# Fitting a minibinder to the AP complex sigma subunit

This site on AP complex subunit sigma from Saccharomycetales posed a mixed chemical problem: a binder had to satisfy the backbone of an exposed strand and cover nonpolar surfaces on nearby helices while accommodating the charged side chains among them. All structures and outcomes here were computed by a model, and none was tested experimentally.

Target sequence: MIHAILVFNNDGRPRLVRFYNDTPLAKQQSLLRQVHALVSKRSPTDSCMLHLEDAHVVYRHYATLYFALLVDEHESPLAMLDLIQVFVQTLNACFADVCELDVVFHWEVVAIALGEMIEAGMVVETSLPKITAAVDLMNGR

Starting binder: QKTLEEAVEEAKEMAKDFYGDIDDDDFVIVKKEVRANLKALLVKDKDGRVVIVVVKDKDGNYNIFFPDGDAQ

Structure prediction before any mutation:
Amino acid sequence: MIHAILVFNNDGRPRLVRFYNDTPLAKQQSLLRQVHALVSKRSPTDSCMLHLEDAHVVYRHYATLYFALLVDEHESPLAMLDLIQVFVQTLNACFADVCELDVVFHWEVVAIALGEMIEAGMVVETSLPKITAAVDLMNGR
Amino acid sequence: QKTLEEAVEEAKEMAKDFYGDIDDDDFVIVKKEVRANLKALLVKDKDGRVVIVVVKDKDGNYNIFFPDGDAQ
């Protein structure tokens, strides 16, 4: 199960927070800080997978943004890296010159894309054309 | 079973924690339906800038966006 998707900048300020479980607010704030502290000191040659408490952190760094997934032991780390890549590719297909502000300015696109990919913490779609089609339907209004 | 209003209050607390000073007395909340089963509350400051977006999806989970620093 995917517990959360966390998108935060190099300074550790969150841009997108989504929890799929009933994590209390104080714990969400603590997890955001711990994830940022762990990933921000790592080199590009380090593994993109970490242990944090009883969960796994799988992340990618794209320019000023970190894309992190908190997952349980039942999720494949390689599948989670592929999921992050599909998510970012969807955003790149929808935006010219994707930057930190595009994630928050185009929050409708991001919310639709996540809703197609992940349902109740489970991956349900990874086909870029199918995800992009769902986003294009919103844009074709 | 958290309501959109409860999720907005939690998002405000998170924004205060990570972004510092927010004067939430002047916030205007705007309801928007993005599509069927995708409802959002936009929190606007006194200048009309969107500072928080809370999106409830069809499975009852909440996406929280922090557009703080939007040039709009």
């Amino acid at each position: 199960m995917i517990h959360a998707i966390l998108v935060f900048n190099n300074d550790g300020r969150p841009r997108l927070v989504r929890f799929y479980n009933d994590t209390p607010l104080a714990k969400q704030q603590s997890l955001l800080r711990q994830v940022h502290a762990l990933v921000s000191k790592r080199s590009p040659t380090d593994s993109c997978m970490l242990h944090l408490e009883d969960a796994h952190v799988v992340y990618r760094h794209y320019a000023t943004l970190y894309f992190a997934l908190l997952v349980d032991e039942h999720e494949s780390p390689l599948a989670m890296l592929d999921l992050i890549q599909v998510f970012v590719q969807t955003l790149n297909a929808c935006f010219a010159d994707v930057c930190e502000l595009d994630v928050v300015f185009h929050w409708e696109v991001v919310a639709i894309a996540l809703g197609e990919m992940i349902e109740a913490g489970m991956v349900v779609e990874t086909s870029l054309p199918k995800i992009t089609a769902a986003v294009d339907l919103m844009n074709g209004r | 079973q958290k309501t959109l209003e409860e999720a907005v209050e939690e998002a405000k607390e998170m924004a205060k924690d990570f972004y510092g000073d927010i004067d939430d007395d002047d916030f205007v909340i705007v309801k928007k339906e993005v599509r069927a089963n995708l409802k959002a509350l936009l929190v606007k400051d006194k200048d009309g800038r969107v500072v928080i977006v809370v999106v409830k999806d069809k499975d009852g989970n909440y996406n929280i966006f922090f557009p703080d620093g939007d040039a709009q």

The 72-residue binder met the target with its first helix, a four-stranded sheet and adjoining loops. Each variant was made from the best design so far, the incumbent, and compared with it.

## 1. F18L and V55Y

Binder F18, in the helix, lay against target P14, Q29, L32 and R33, while binder V55, in strand 3, touched target W107. The variant was far less likely to bind, by the model, and was discarded. It had no reliable placement, so contacts could not explain the loss.

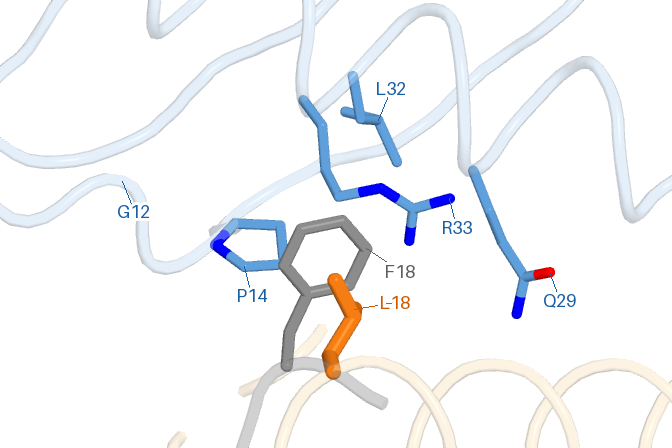
F18L near target G12, P14, Q29, L32 and R33, with the old side chain gray, the new one orange and target residues blue. Dashes in these pictures mark polar contacts in a single prediction; the text goes by what most predictions agree on, which may be fewer bonds.

## 2. E13D and R35G

The binder's helical E13 rested on target L25, and its R35, in strand 1, grazed target I112, E116 and M138. The modelled interaction became much weaker. D13 only brushed target L25 and Q29, and G35 target M138. Both replacements shortened side chains and may also have destabilized the binder's helix and strand.

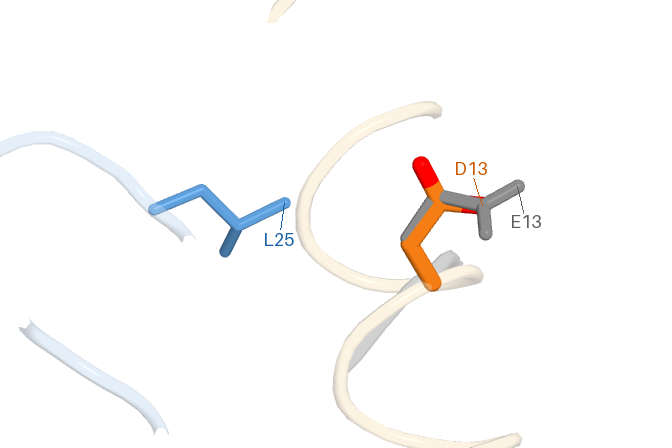
E13D beside target L25.

## 3. N63Q and F66W

In binder strand 4, N63 hydrogen-bonded to target R18, while F66 covered target P14 and R15 and paired with the latter's backbone. This variant scored far below the incumbent. The model could not position it confidently, leaving the cause unresolved.

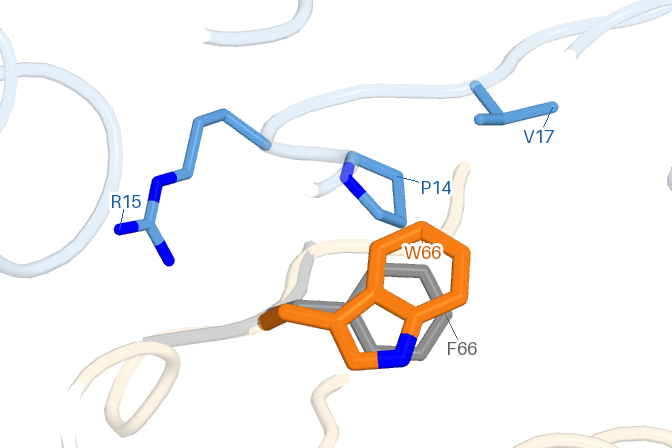
F66W near target P14, R15 and V17.

## 4. V34F and V53E

Both binder valines, in strands 1 and 3, touched target W107, and V34 also met target E108 and I112. The pair was predicted to impair binding severely. F34 exchanged target W107 for M138, while E53 kept touching the tryptophan and hydrogen-bonded to it. That bond may not have repaid the cost of placing a charge in nonpolar surroundings.

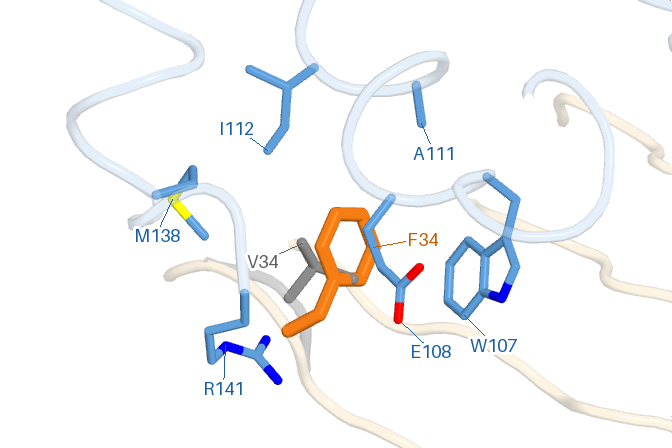
V34F among target W107, E108, A111, I112, M138 and R141.

## 5. F65L and F66L

Binder F65, in strand 4, nestled among target L16, W107, V110 and A111, with its neighbor F66 over target P14 and R15. Predicted binding fell sharply. L65 gained target V103 but lost A111; L66 kept its backbone pairing with target R15 but stopped packing against it. Leucines probably filled these spaces less well than broad aromatic rings.

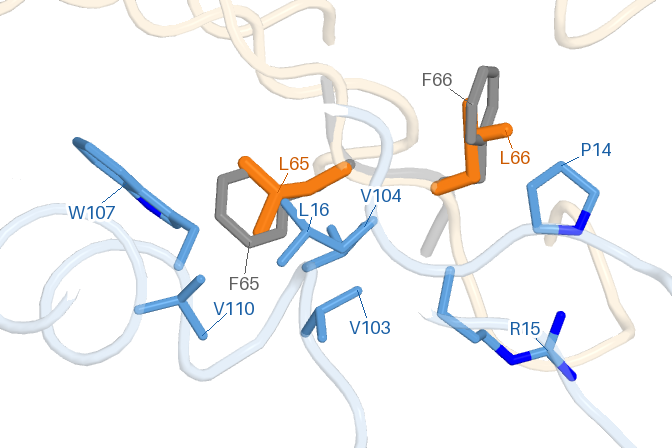
F65L and F66L with target P14, R15, L16, V103, V104, W107 and V110.

## 6. F18K and F65W

Binder F18 occupied the patch around target P14 and L32, and binder F65 the one around target L16 and W107. By the model, the variant was much less likely to bind. No dependable complex emerged, so buried charge and excess bulk remained only possible explanations.

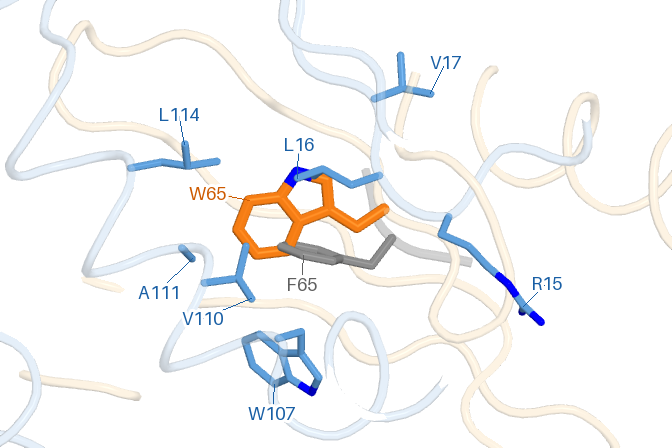
F65W, laid onto the earlier design's pose, with target R15, L16, V17, W107, V110, A111 and L114.

## 7. Y19V and P67K

In the binder helix, Y19 touched target R13 and P14 and hydrogen-bonded to the proline's backbone. Binder P67, in a loop, met target V104. The replacements greatly weakened the modelled interaction. K67 still reached target V104, but V19 retained only packing with target P14. Losing the tyrosine's reach or the proline's rigidity could have been responsible.

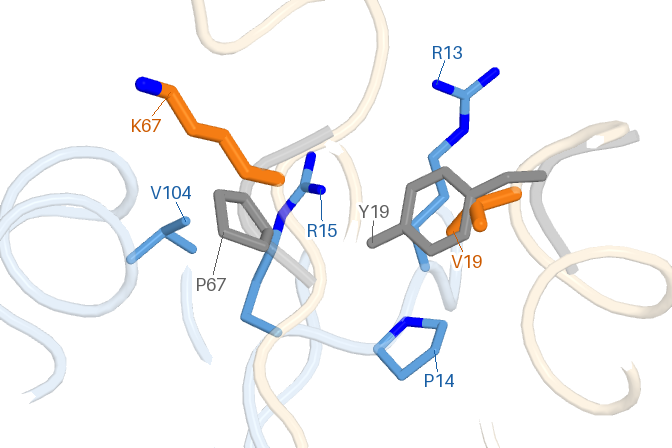
Y19V and P67K with target R13, P14, R15 and V104.

## 8. M14I and F66W

Binder M14 extended from the helix to target V17, L25 and L32, while binder F66 lay over target P14 and R15. The result scored far below the incumbent and lacked a trustworthy binding geometry. F66W had now appeared in two such variants, though never alone.

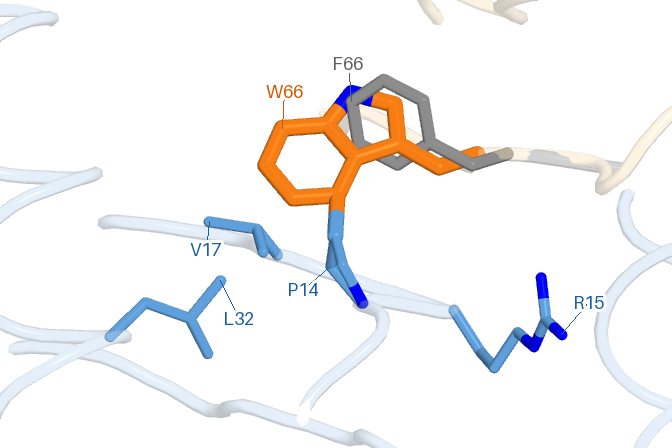
F66W near target P14, R15, V17 and L32.

## 9. N63R and F66M

Binder N63 and F66 made hydrogen bonds to target R18 and R15, respectively. Replacing them was predicted to impair binding greatly, and the starting design remained the incumbent. The model found no convincing arrangement; repulsion between the new arginine and target R18 was only a conjecture.

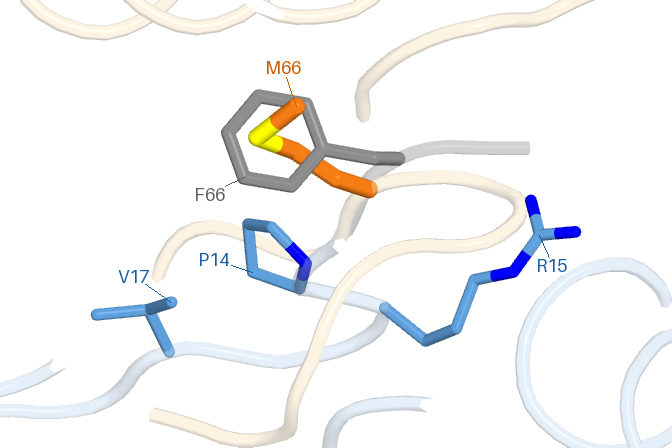
F66M, laid onto the earlier design's pose, near target P14, R15 and V17.

## 10. Y62F and D70F

Binder Y62, in strand 4, skimmed target V17, R18 and F19, and the binder's loop residue D70 had no lasting target contact. This variant scored above the incumbent, and both replacements were carried forward.

Neither phenylalanine added contacts. Elsewhere, binder F18 gained a backbone hydrogen bond with target R13, binder D57 displaced N61 in packing against target R18, and binder P67 left target V104. The benefit may have been indirect, as the contacts did not clearly explain it.

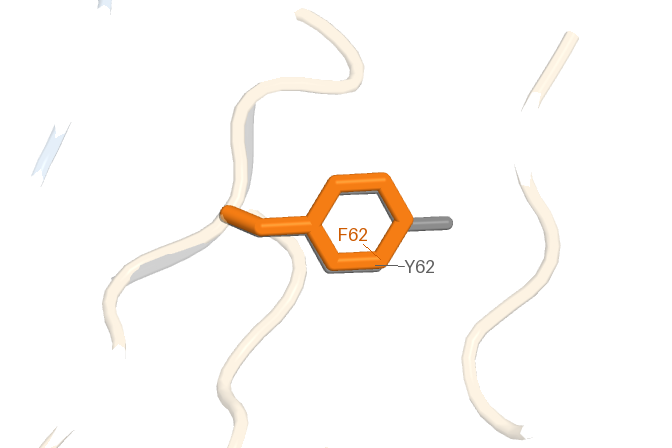
Y62F, with no target residue close enough to be drawn.

## 11. Y19V and I64W

Binder Y19 engaged target R13 and P14, while binder I64, in strand 4, paired with the backbone of target V17. The modelled interaction grew far weaker. W64 preserved the pairing and added packing on target V17, but binder M14 lost target V17 and L32, and V19 scarcely reached target R13. Both replacements may have unsettled the helix's fit.

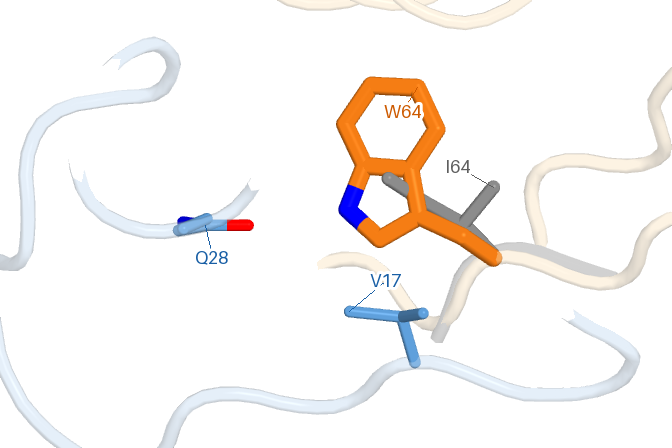
I64W beside target V17 and Q28.

## 12. F18W and Y19L

Together, these binder rings covered target R13, P14, Q29, L32 and R33. The model judged the variant far less likely to bind. W18 touched only target R13 and P14, L19 made no consistent contact, and binder D17 lost hydrogen bonds to target Q29 and R33. Shape apparently mattered here as well as hydrophobicity.

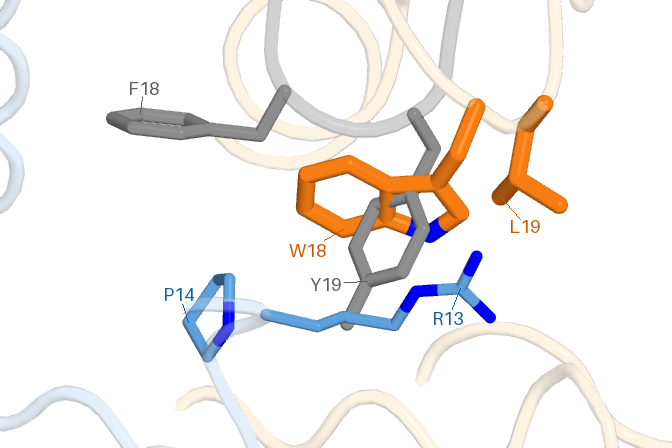
F18W and Y19L near target R13 and P14, with the old binder laid onto the new pose.

## 13. F62Y and N63F

Binder F62 lightly touched target V17, R18 and F19, and binder N63 hydrogen-bonded to target R18. Predicted binding was essentially unchanged, so the incumbent stayed. F63 gave up the hydrogen bond but lay against target R18, A111 and L114, while binder D59 lost target A120. New packing may have balanced these losses and any cost of restoring tyrosine.

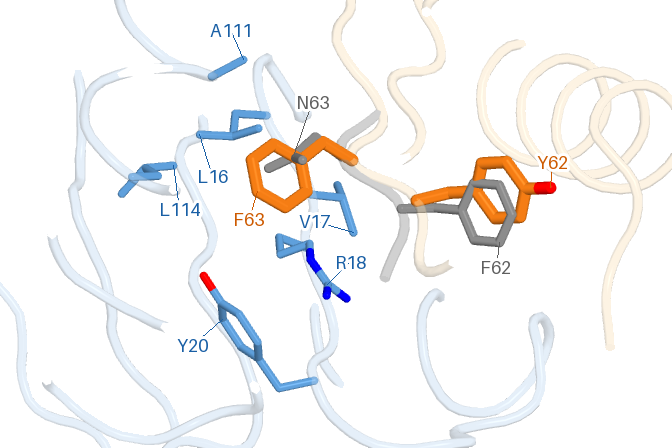
N63F and F62Y with target L16, V17, R18, Y20, A111 and L114.

## 14. Y19G and F62Y

Binder Y19 sat against target R13 and P14, whereas binder F62 only grazed the target strand. The variant scored far below the incumbent. G19 held no steady contact, and Y62 remained peripheral. Glycine, which removed the ring and tends to destabilize helices, seemed the likelier cause, although it was not tested alone.

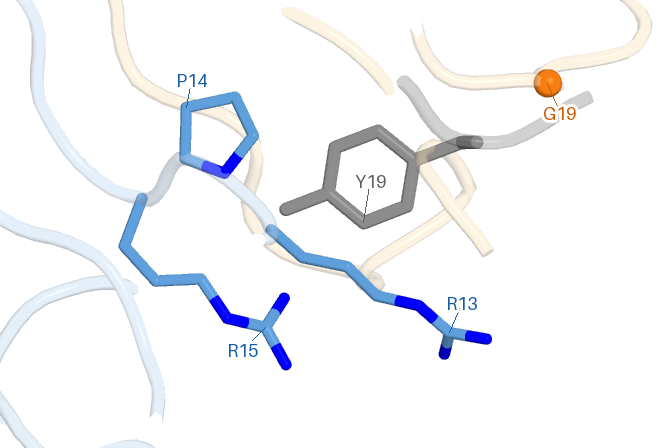
Y19G near target R13, P14 and R15.

## 15. L38M and N63I

Binder L38, in strand 2, just reached target A111 and I112, while binder N63 touched and hydrogen-bonded to target R18. The replacements were predicted to improve binding, and the variant became the incumbent.

M38 settled against target A111, and I63 against target L16, R18 and A111. Covering this nonpolar surface plausibly outweighed the lost hydrogen bond, and isoleucine also suits strands. Neither replacement could be credited alone.

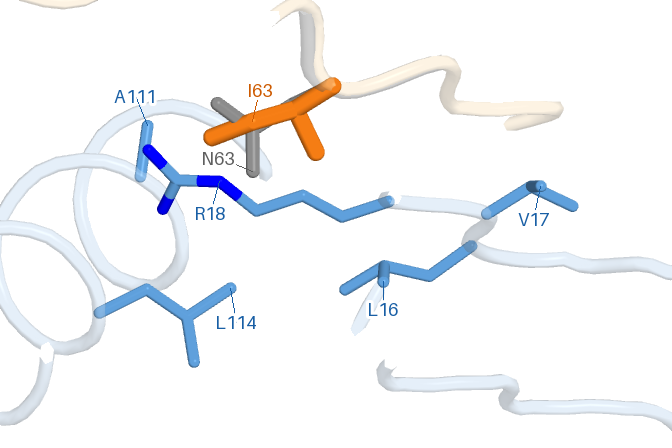
N63I among target L16, V17, R18, A111 and L114.

## 16. F18L and D68E

Binder F18 contacted target R13, P14, Q29, L32 and R33, while the binder's loop residue D68 brushed target R15 and F105. The modelled interaction weakened greatly, and the incumbent stood. L18 kept only target P14, E68 hardly touched target R15, and binder D17 lost hydrogen bonds to target Q29 and R33. Leucine probably could not span the patch as phenylalanine had.

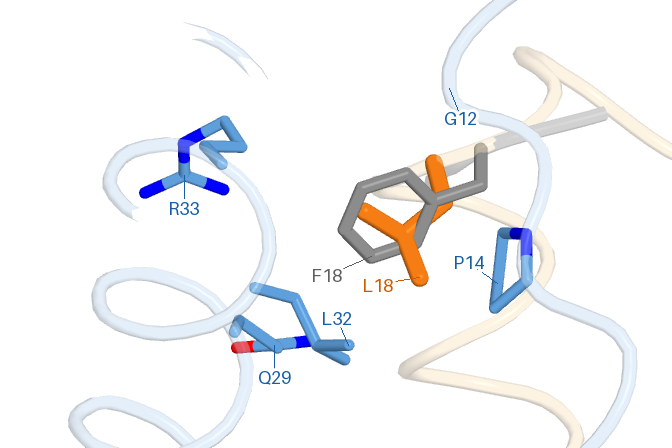
F18L near target G12, P14, Q29, L32 and R33.

## The resulting design and its lessons

Variant 15 was the best overall. It carried L38M, Y62F, N63I and D70F and scored far above the start, with a confidently predicted interface.

Final binder: QKTLEEAVEEAKEMAKDFYGDIDDDDFVIVKKEVRANMKALLVKDKDGRVVIVVVKDKDGNFIIFFPDGFAQ

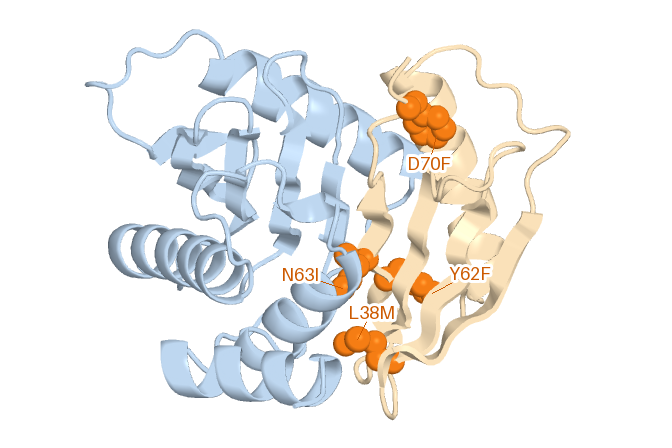
The final complex, with the target pale blue, the binder pale orange and side chains that differ from the start as orange spheres.

In the binder helix, the predictions favored phenylalanine at 18 to span target P14 to R33 and tyrosine at 19 to bond with the backbone of target P14. Beside them, binder M14 supplied nonpolar packing and D17 a salt bridge to target R33.

In the binder sheet, they favored backbone pairing from positions 64 and 66 to target V17 and R15, phenylalanines at 65 and 66, and the nonpolar pair M38 and I63 over target A111. Aliphatic binder residues at 34, 40, 42, 53 and 55 surrounded target W107. Binder K32, R35, D57 and K58 complemented the charges of target E108, E116, R18 and E119, respectively. Binder F62 and F70 were favored together despite making little contact.

Because replacements always came in pairs, warnings about single binder positions remained inferences. The predictions argued against shrinking or enlarging the rings at 18, 65 and 66, removing the tyrosine at 19, and introducing bulky rings or a carboxylate among the valines around target W107.